# Designing a minibinder against a PadR-like regulator

How can a small helical protein satisfy scattered charges of both signs while also covering exposed hydrophobic side chains? This site on a PadR-like family transcriptional regulator poses that problem, with charged helices and strands beside a loop bearing an isoleucine.

Target sequence: MWFQSGRRRDLCAVLYDAGELRGQKLKTRLERYYDLRIDPQSFYGTLDALVESGHLERRTEGIYDVYALTDAGAGRVESYYEWLAARVENGERRTADADEVGDAAGAADAGGPVVD

Starting binder: NPLEEELNPEVVSYVIVRAAKRLAKKRGISINDEKALKKLIKKALKKYYKEHGADGSGVLDQLTEKVYKRLIEKLKREQ

Structure prediction before any mutation:
């Protein structure tokens, strides 16, 4: 099961988008994304590990722990996005589809504006 | 009102265990002072349910005991 590594990436991506979240809110958002329940002990252990590794920061707000990305964590999200985007944009699936669409949509796309 | 999962007793217990540990350390409450620790836990539970718009009165005593057990286990591992 991938979840140890992929869950960390998804958790960081959620925080990249939200800025900061209480731990239980973050858990609920991931559960909705995955359509499954996450064991609380495993989840909070993952948060602790990411704080200790310098990817998240934690502050207290009353009885709650609130989490946000550090610069290092944000950088990991941005690097992952760039890596993933390159796979999608330059991969066999996308280039094959683009060639097919290009052939059908506009043979004159080499230098002129597209008129559709 | 918040999502039903945020009121899941397991989720509540993990939130409150962490808060209670932090507050007990800040206030210098001994691991051996069961009464003081349970009082702290119960107060934190009441705050959690209030902030989530829920009446937790029917489960406070039971959850206090559950959280206390987990808090003690956590503190003992750190000694």
């Amino acid at each position: 099961m991938w979840f140890q590594s992929g869950r960390r990436r998804d958790l960081c991506a959620v925080l990249y988008d939200a800025g900061e979240l209480r731990g239980q809110k973050l858990k609920t958002r991931l559960e909705r994304y995955y359509d499954l329940r996450i064991d609380p002990q495993s989840f909070y252990g993952t948060l602790d590990a990411l704080v200790e590794s310098g990817h998240l920061e934690r502050r207290t707000e009353g009885i709650y722990d609130v989490y946000a990305l550090t610069d290092a964590g944000a950088g990991r999200v941005e690097s992952y996005y760039e890596w993933l985007a390159a796979r999608v944009e330059n991969g066999e699936r996308r280039t094959a589809d683009a060639d097919e669409v290009g052939d059908a949509a506009g043979a004159a796309d080499a230098g002129g504006p597209v008129v559709d | 009102n918040p999502l039903e999962e945020e009121l899941n007793p397991e989720v509540v217990s993990y939130v409150i265990v962490r808060a209670a540990k932090r507050l007990a350390k800040k206030r210098g409450i001994s691991i051996n002072d069961e009464k003081a620790l349970k009082k702290l836990i119960k107060k934190a539970l009441k705050k959690y349910y209030k902030e989530h718009g829920a009446d937790g009165s029917g489960v406070l005593d039971q959850l206090t005991e559950k959280v206390y057990k987990r808090l003690i286990e956590k503190l003992k591992r750190e000694q």

All structures and binding effects here come from computation, not measurement. Each mutant is built on and compared with the baseline, the best design so far.

## The central arginine and the tyrosine edge

R18W with H52W comes out far behind in the prediction. Binder Arg18, on helix 2, forms salt bridges with target Asp48 and Asp65 and a hydrogen bond to target Tyr67, while binder His52, on helix 3, rests against target Tyr64. The mutant has no reliable docked structure. Tryptophan cannot supply arginine's charge, though added bulk at either position could also hurt.

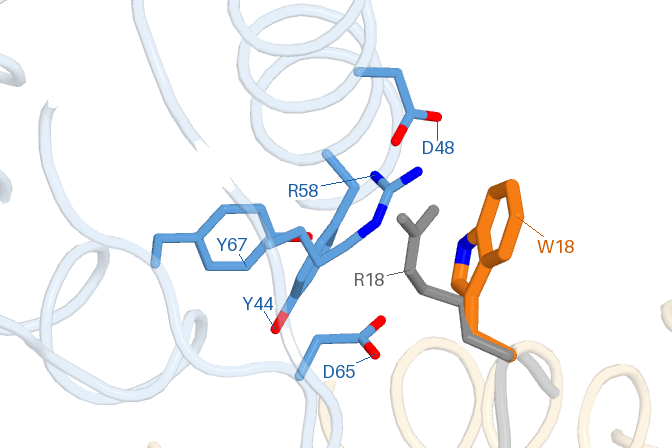
R18W overlaid on the earlier pose near target Asp48, Asp65 and Tyr67, with the old side chain gray, the new orange and target residues blue. Here and below, any dashes link polar atoms that lie close in one sampled model; some don't hold up in repeat predictions, and the text doesn't count them.

E51D comes out ahead and becomes the baseline. On binder helix 3, both glutamate and aspartate lie against target Tyr64 and hydrogen-bond to it. These contacts do not explain the gain, although a shorter side chain may lose less freedom on binding.

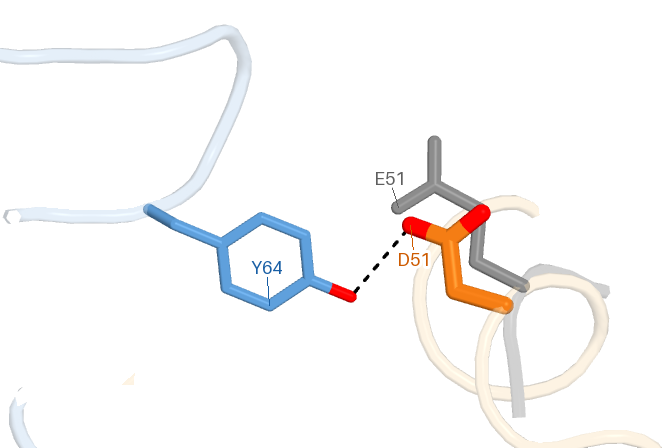
E51D beside target Tyr64.

## Charged contacts on helices 1 and 2

Pairing E6K with D51P puts the mutant far behind, without a dependable placement. Binder Glu6, on helix 1, forms a salt bridge with target Lys25, which a lysine would probably repel. Proline, meanwhile, removes the side-chain hydrogen bond to target Tyr64 and may distort helix 3.

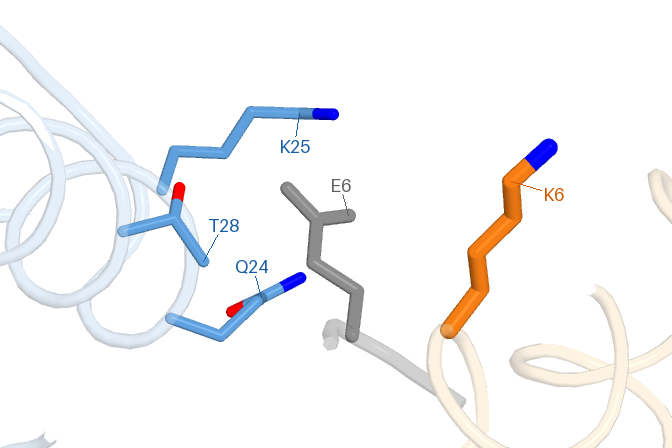
E6K overlaid on the earlier pose near target Gln24, Lys25 and Thr28.

E6R, R18M and D51S together also fall far behind. Arginine brings positive charge toward target Lys25, methionine cannot pair with target Asp48 or Asp65, and serine offers target Tyr64 less surface. With the docking uncertain, each is only a possible cause.

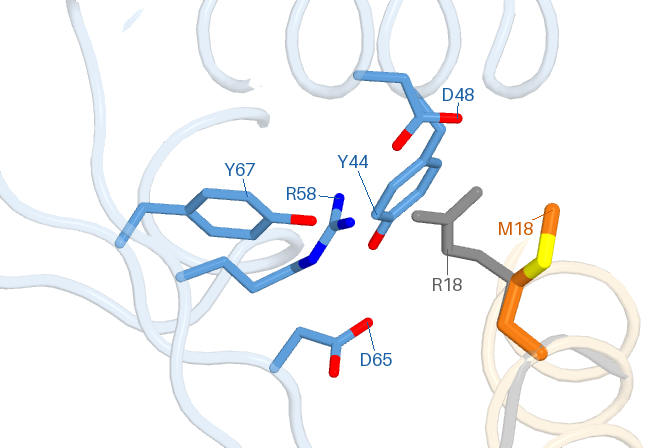
R18M overlaid on the earlier pose near target Tyr44, Asp48 and Asp65.

The prediction places E5Q, R22M and Y48H far behind, with no trustworthy complex. In the baseline, binder Glu5 pairs with target Lys27 and Arg37, binder Arg22 hydrogen-bonds to the backbone of target Gly62, and binder Tyr48 covers target Ile63 and Tyr64. Removing the charges and shrinking the ring may loosen all three helices at once.

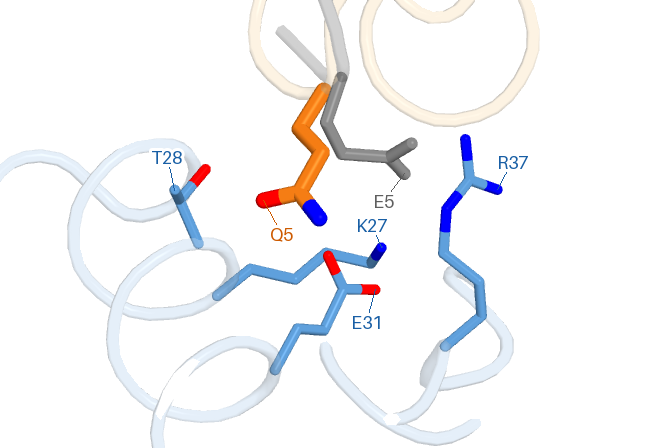
E5Q among target Lys27, Glu31 and Arg37.

V11A with R18V lands far behind. On binder helix 2, Val11 only grazes target Gln24, Lys27 and Pro40, whereas Arg18 reaches the target's aspartates and Tyr44. No clear binding arrangement emerges. Losing arginine's charge and reach seems the likelier cause, but the swaps are not separated.

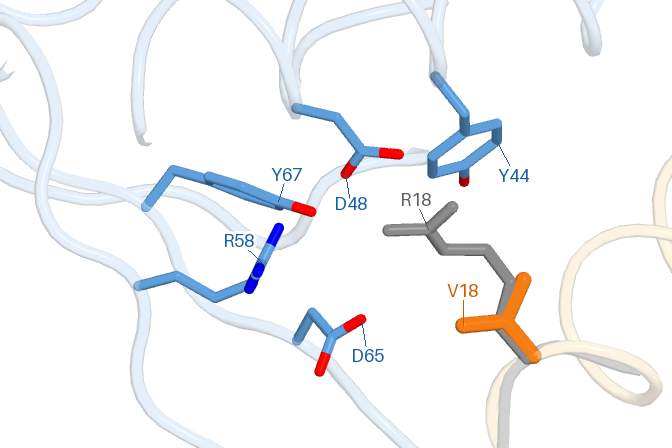
R18V overlaid on the earlier pose near target Tyr44, Asp48 and Asp65.

## Around the target's isoleucine loop

Combining V15M, R22F and D51W leaves the mutant far behind. Binder Val15 and Asp51 both touch target Tyr64, and binder Arg22 lies along target Thr60. The new side chains may crowd this edge, and phenylalanine cannot donate arginine's hydrogen bond to target Gly62, but no reliable structure confirms either idea.

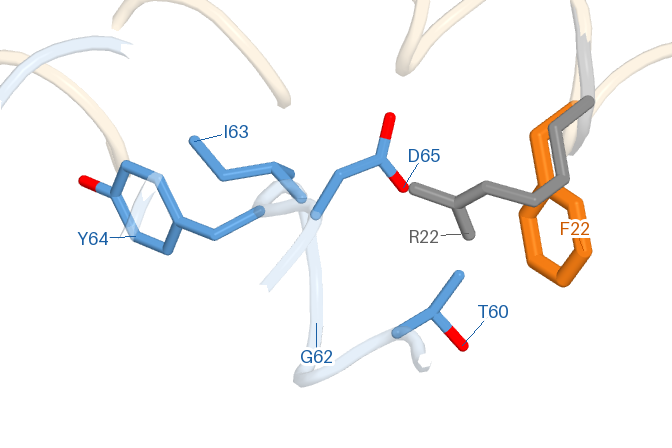
R22F overlaid on the earlier pose near target Thr60, Gly62 and Ile63.

E6N with Y48N comes out far behind, its position on the target unresolved. Asparagine lacks the charge that binder Glu6 offers target Lys25, and also the broad ring that binder Tyr48 lays over target Ile63 and Tyr64. Either loss could matter.

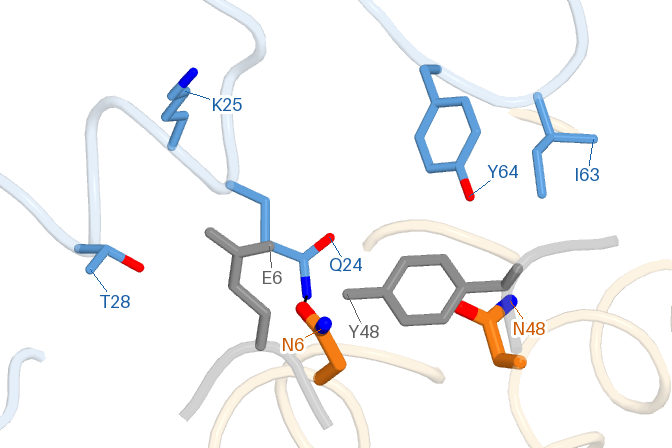
Y48N and E6N with target Gln24, Lys25, Ile63 and Tyr64.

E6Q with A19W finishes behind the baseline. Binder Gln6 still touches target Gln24 but gives up the salt bridge to target Lys25. On helix 2, Trp19 keeps alanine's contact with target Ile63 and hydrogen-bonds to the backbone of target Gly62, while binder Arg22 loses its hold on Gly62 and Thr60. The new bond appears to displace an existing one.

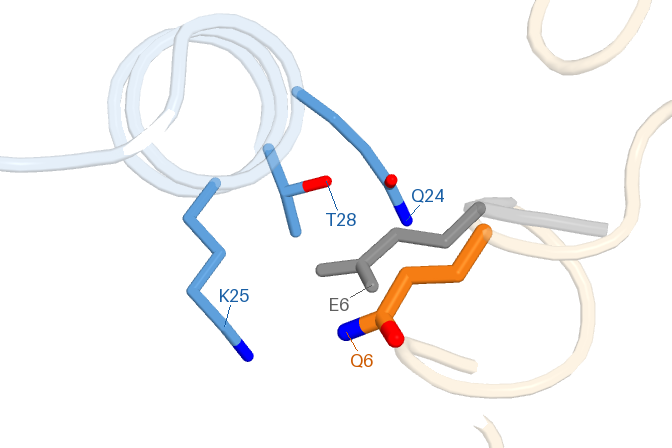
E6Q near target Gln24, Lys25 and Thr28.

Y48F alone comes out behind in the prediction. The binder's ring still covers target Ile63 and Tyr64 and now reaches target Gln24, to which binder His52 gains a hydrogen bond. The contacts do not explain the setback, but this isolated swap suggests that the hydroxyl is useful.

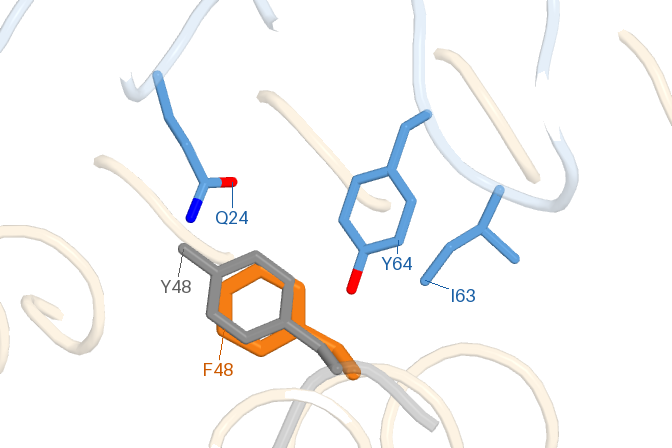
Y48F with target Gln24, Ile63 and Tyr64.

With P2Q, E5H and D51F, the design drops far behind and has no convincing fit. In the baseline, binder Pro2 rests on target Arg32. Mostly neutral histidine is probably a poor substitute in binder Glu5's salt bridges, and phenylalanine cannot reproduce binder Asp51's hydrogen bond to target Tyr64.

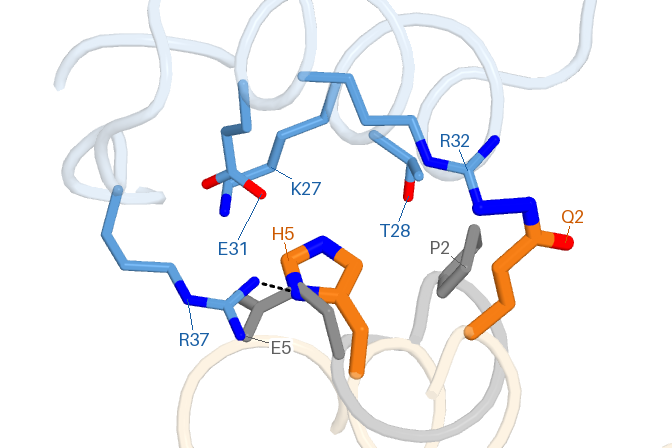
E5H and P2Q near target Lys27, Arg32 and Arg37.

L23F with K47Q moves ahead, and both swaps join the baseline. Binder Leu23, on helix 2, has no consistent target contact, but phenylalanine reaches target Ile63. On helix 3, Gln47 keeps lysine's contact with that same residue. A ring and a neutral neighbor plausibly suit this hydrophobic side chain, though neither can take sole credit. Elsewhere, binder Val15 gains contact with target Gln24, while binder Glu5 loses its salt bridge to target Lys27 and binder Tyr14 its hydrogen bond to target Gln41.

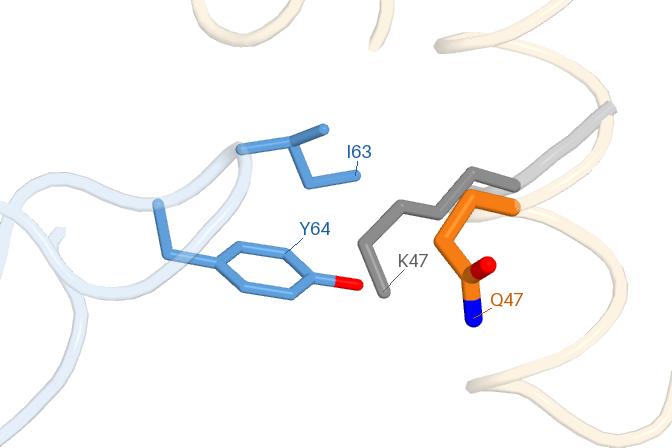
K47Q beside target Ile63 and Tyr64.

## The binder's N-terminus and the polar contacts

P2S comes out about level and is not kept. Near the start of helix 1, serine touches target Thr28 where proline touches target Arg32, and binder Glu5 regains its salt bridge to target Lys27. The exchange appears roughly even.

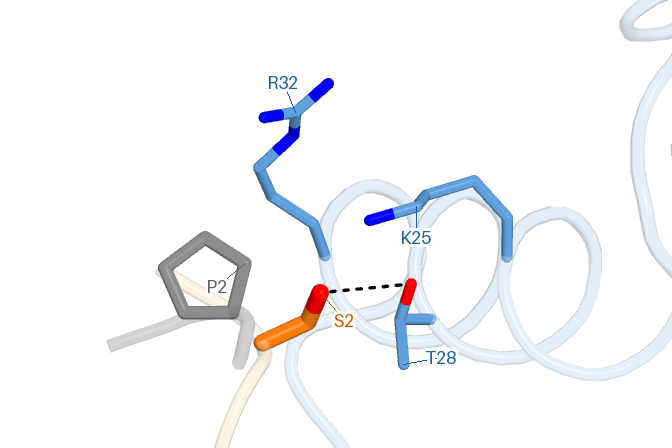
P2S near target Lys25, Thr28 and Arg32.

P2S, F23Y and H52F together fall behind. Binder Ser2 again shifts to target Thr28, and binder Tyr23 keeps contact with target Ile63 while adding a hydrogen bond to the backbone of target Gly62. Binder Phe52 settles against target Tyr64, which histidine only brushes in this baseline. These apparent gains leave the result unexplained, although serine's neutral showing alone points toward the other swaps.

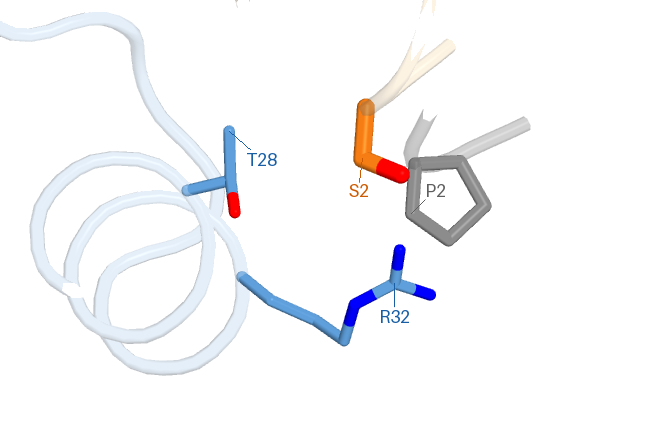
P2S with target Thr28 and Arg32.

R18K with D51K ends up far behind, with no credible docking. Binder Arg18 here pairs with target Asp48, close to the like charge of target Arg58. Lysine keeps the charge but lacks arginine's flat, branched hydrogen-bonding group. At binder position 51, it replaces the short acid facing target Tyr64 with a long base, so either swap could be responsible.

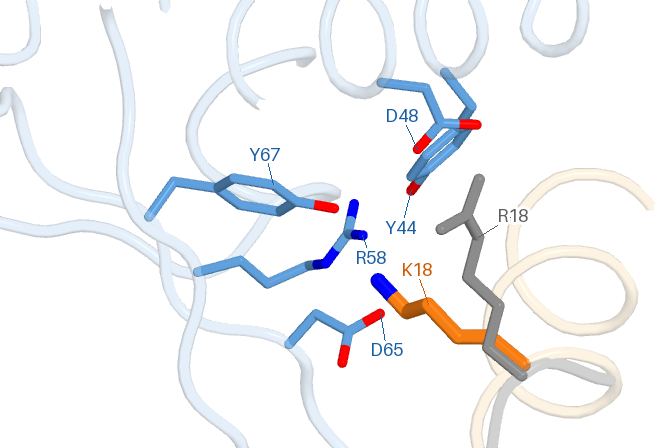
R18K overlaid on the earlier pose near target Asp48, Arg58 and Asp65.

The prediction puts P2S, E5S and A44N ahead, and all three carry forward. Binder Glu5 sits near the like charge of target Glu31, whereas Ser5 hydrogen-bonds to target Glu31 and Lys27. A hydroxyl can both donate and accept, which plausibly suits this mixed patch. Binder Ser2 meets target Thr28, and Asn44 on helix 3 rests against target Ile63, which alanine hardly reaches.

New hydrogen bonds also link the backbone of binder Asn1 to target Arg37, binder Glu6 to target Thr28, and binder Tyr14 to target Asp48. In exchange, Tyr14 leaves target Pro40 and Gln41, and binder Val15 leaves target Gln24. The gain belongs to the combination.

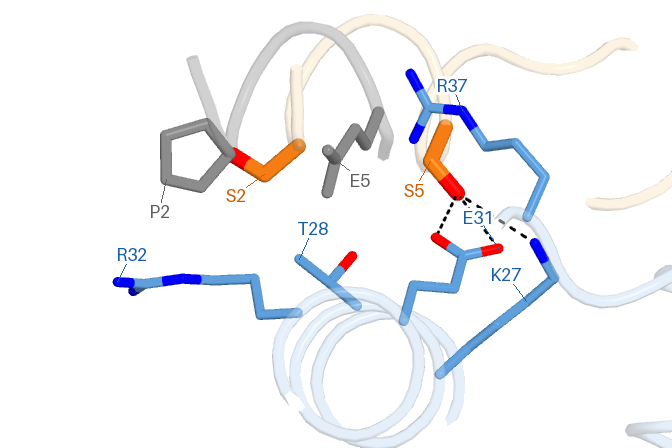
E5S and P2S near target Lys27, Thr28 and Glu31.

## An outer loop and the middle of the interface

G58A makes little difference to the prediction, so the baseline stands. Neither glycine nor alanine in this binder loop makes lasting contact with the target, which probably explains the tolerance.

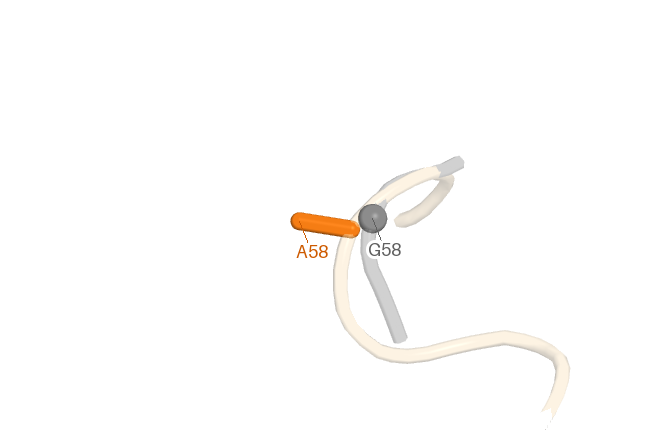
G58A, with no target residue near enough to draw.

E6S with H52W comes out behind. Binder Ser6 only skims target Gln24 and Thr28, losing glutamate's salt bridge to target Lys25 and hydrogen bond to Thr28. Binder Trp52 lies against target Gln24 instead of Tyr64. Serine may be too short here, and tryptophan too large for histidine's place.

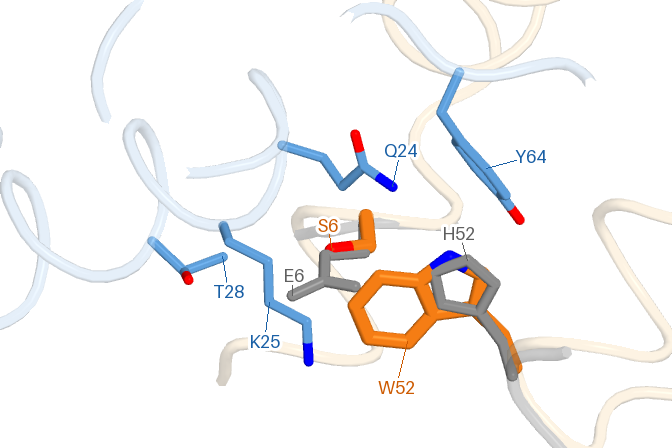
E6S and H52W with target Gln24, Lys25, Thr28 and Tyr64.

V15L comes out far behind in the prediction. Binder Val15, on helix 2, fits against target Tyr64, while leucine makes only glancing contact with target Gln24, Tyr44, Ile63 and Tyr64. Binder Tyr14 regains target Gln41 and binder Arg18 pairs with target Asp48, but hydrogen bonds from binder Asn1, Ser5 and Glu6 to target Arg37, Lys27 and Thr28, respectively, disappear. An extra carbon and different branching may be enough to shift the whole binder.

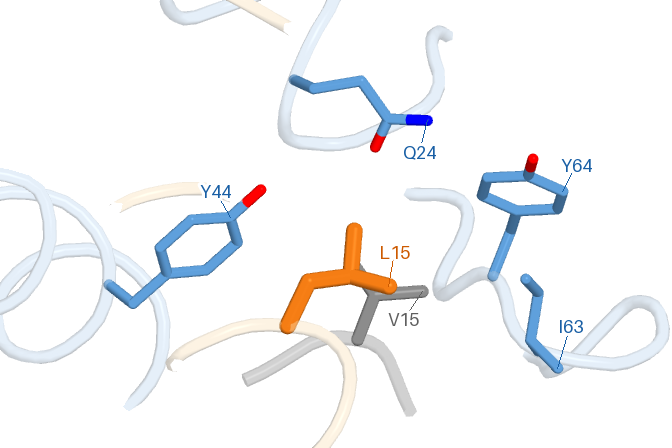
V15L among target Gln24, Tyr44, Ile63 and Tyr64.

## The whole interface

The best design carries P2S, E5S, L23F, A44N, K47Q and E51D. It comes out far ahead of the start, with a confidently predicted interface.

Final binder: NSLESELNPEVVSYVIVRAAKRFAKKRGISINDEKALKKLIKKNLKQYYKDHGADGSGVLDQLTEKVYKRLIEKLKREQ

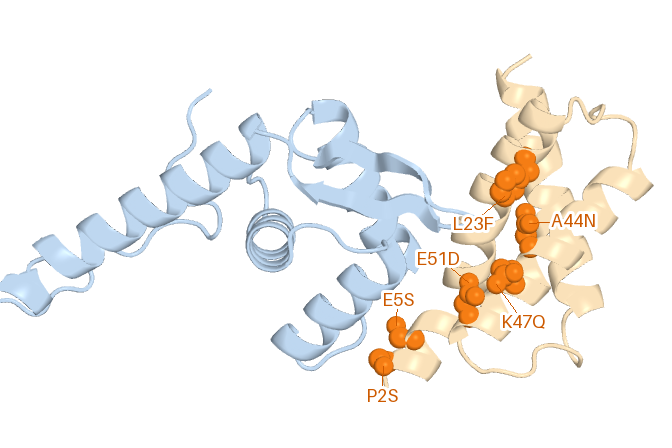
The final complex, with the target pale blue, the binder pale orange and side chains that differ from the start as orange spheres.

The predictions favor a binder that closely surrounds target Ile63 and Tyr64. Binder Ala19, Phe23, Asn44, Gln47 and Tyr48 enclose the isoleucine with uncharged side chains, while binder Val15, Tyr48, Asp51 and His52 meet the tyrosine. Single swaps give the clearest preferences: compact valine over leucine at 15, tyrosine over phenylalanine at 48, and the shorter acid at 51.

Around that patch, the predictions favor an acid at binder position 6 for target Lys25, a small hydroxyl at 5 between target Lys27 and Glu31, and arginines at 18 and 22 for the target's aspartates and loop backbone. These preferences are less certain because they rest on combined swaps. On the same evidence, avoid removing the charges at binder positions 6, 18 and 22 or adding large rings at 19, 51 and 52, even when a new contact appears in return.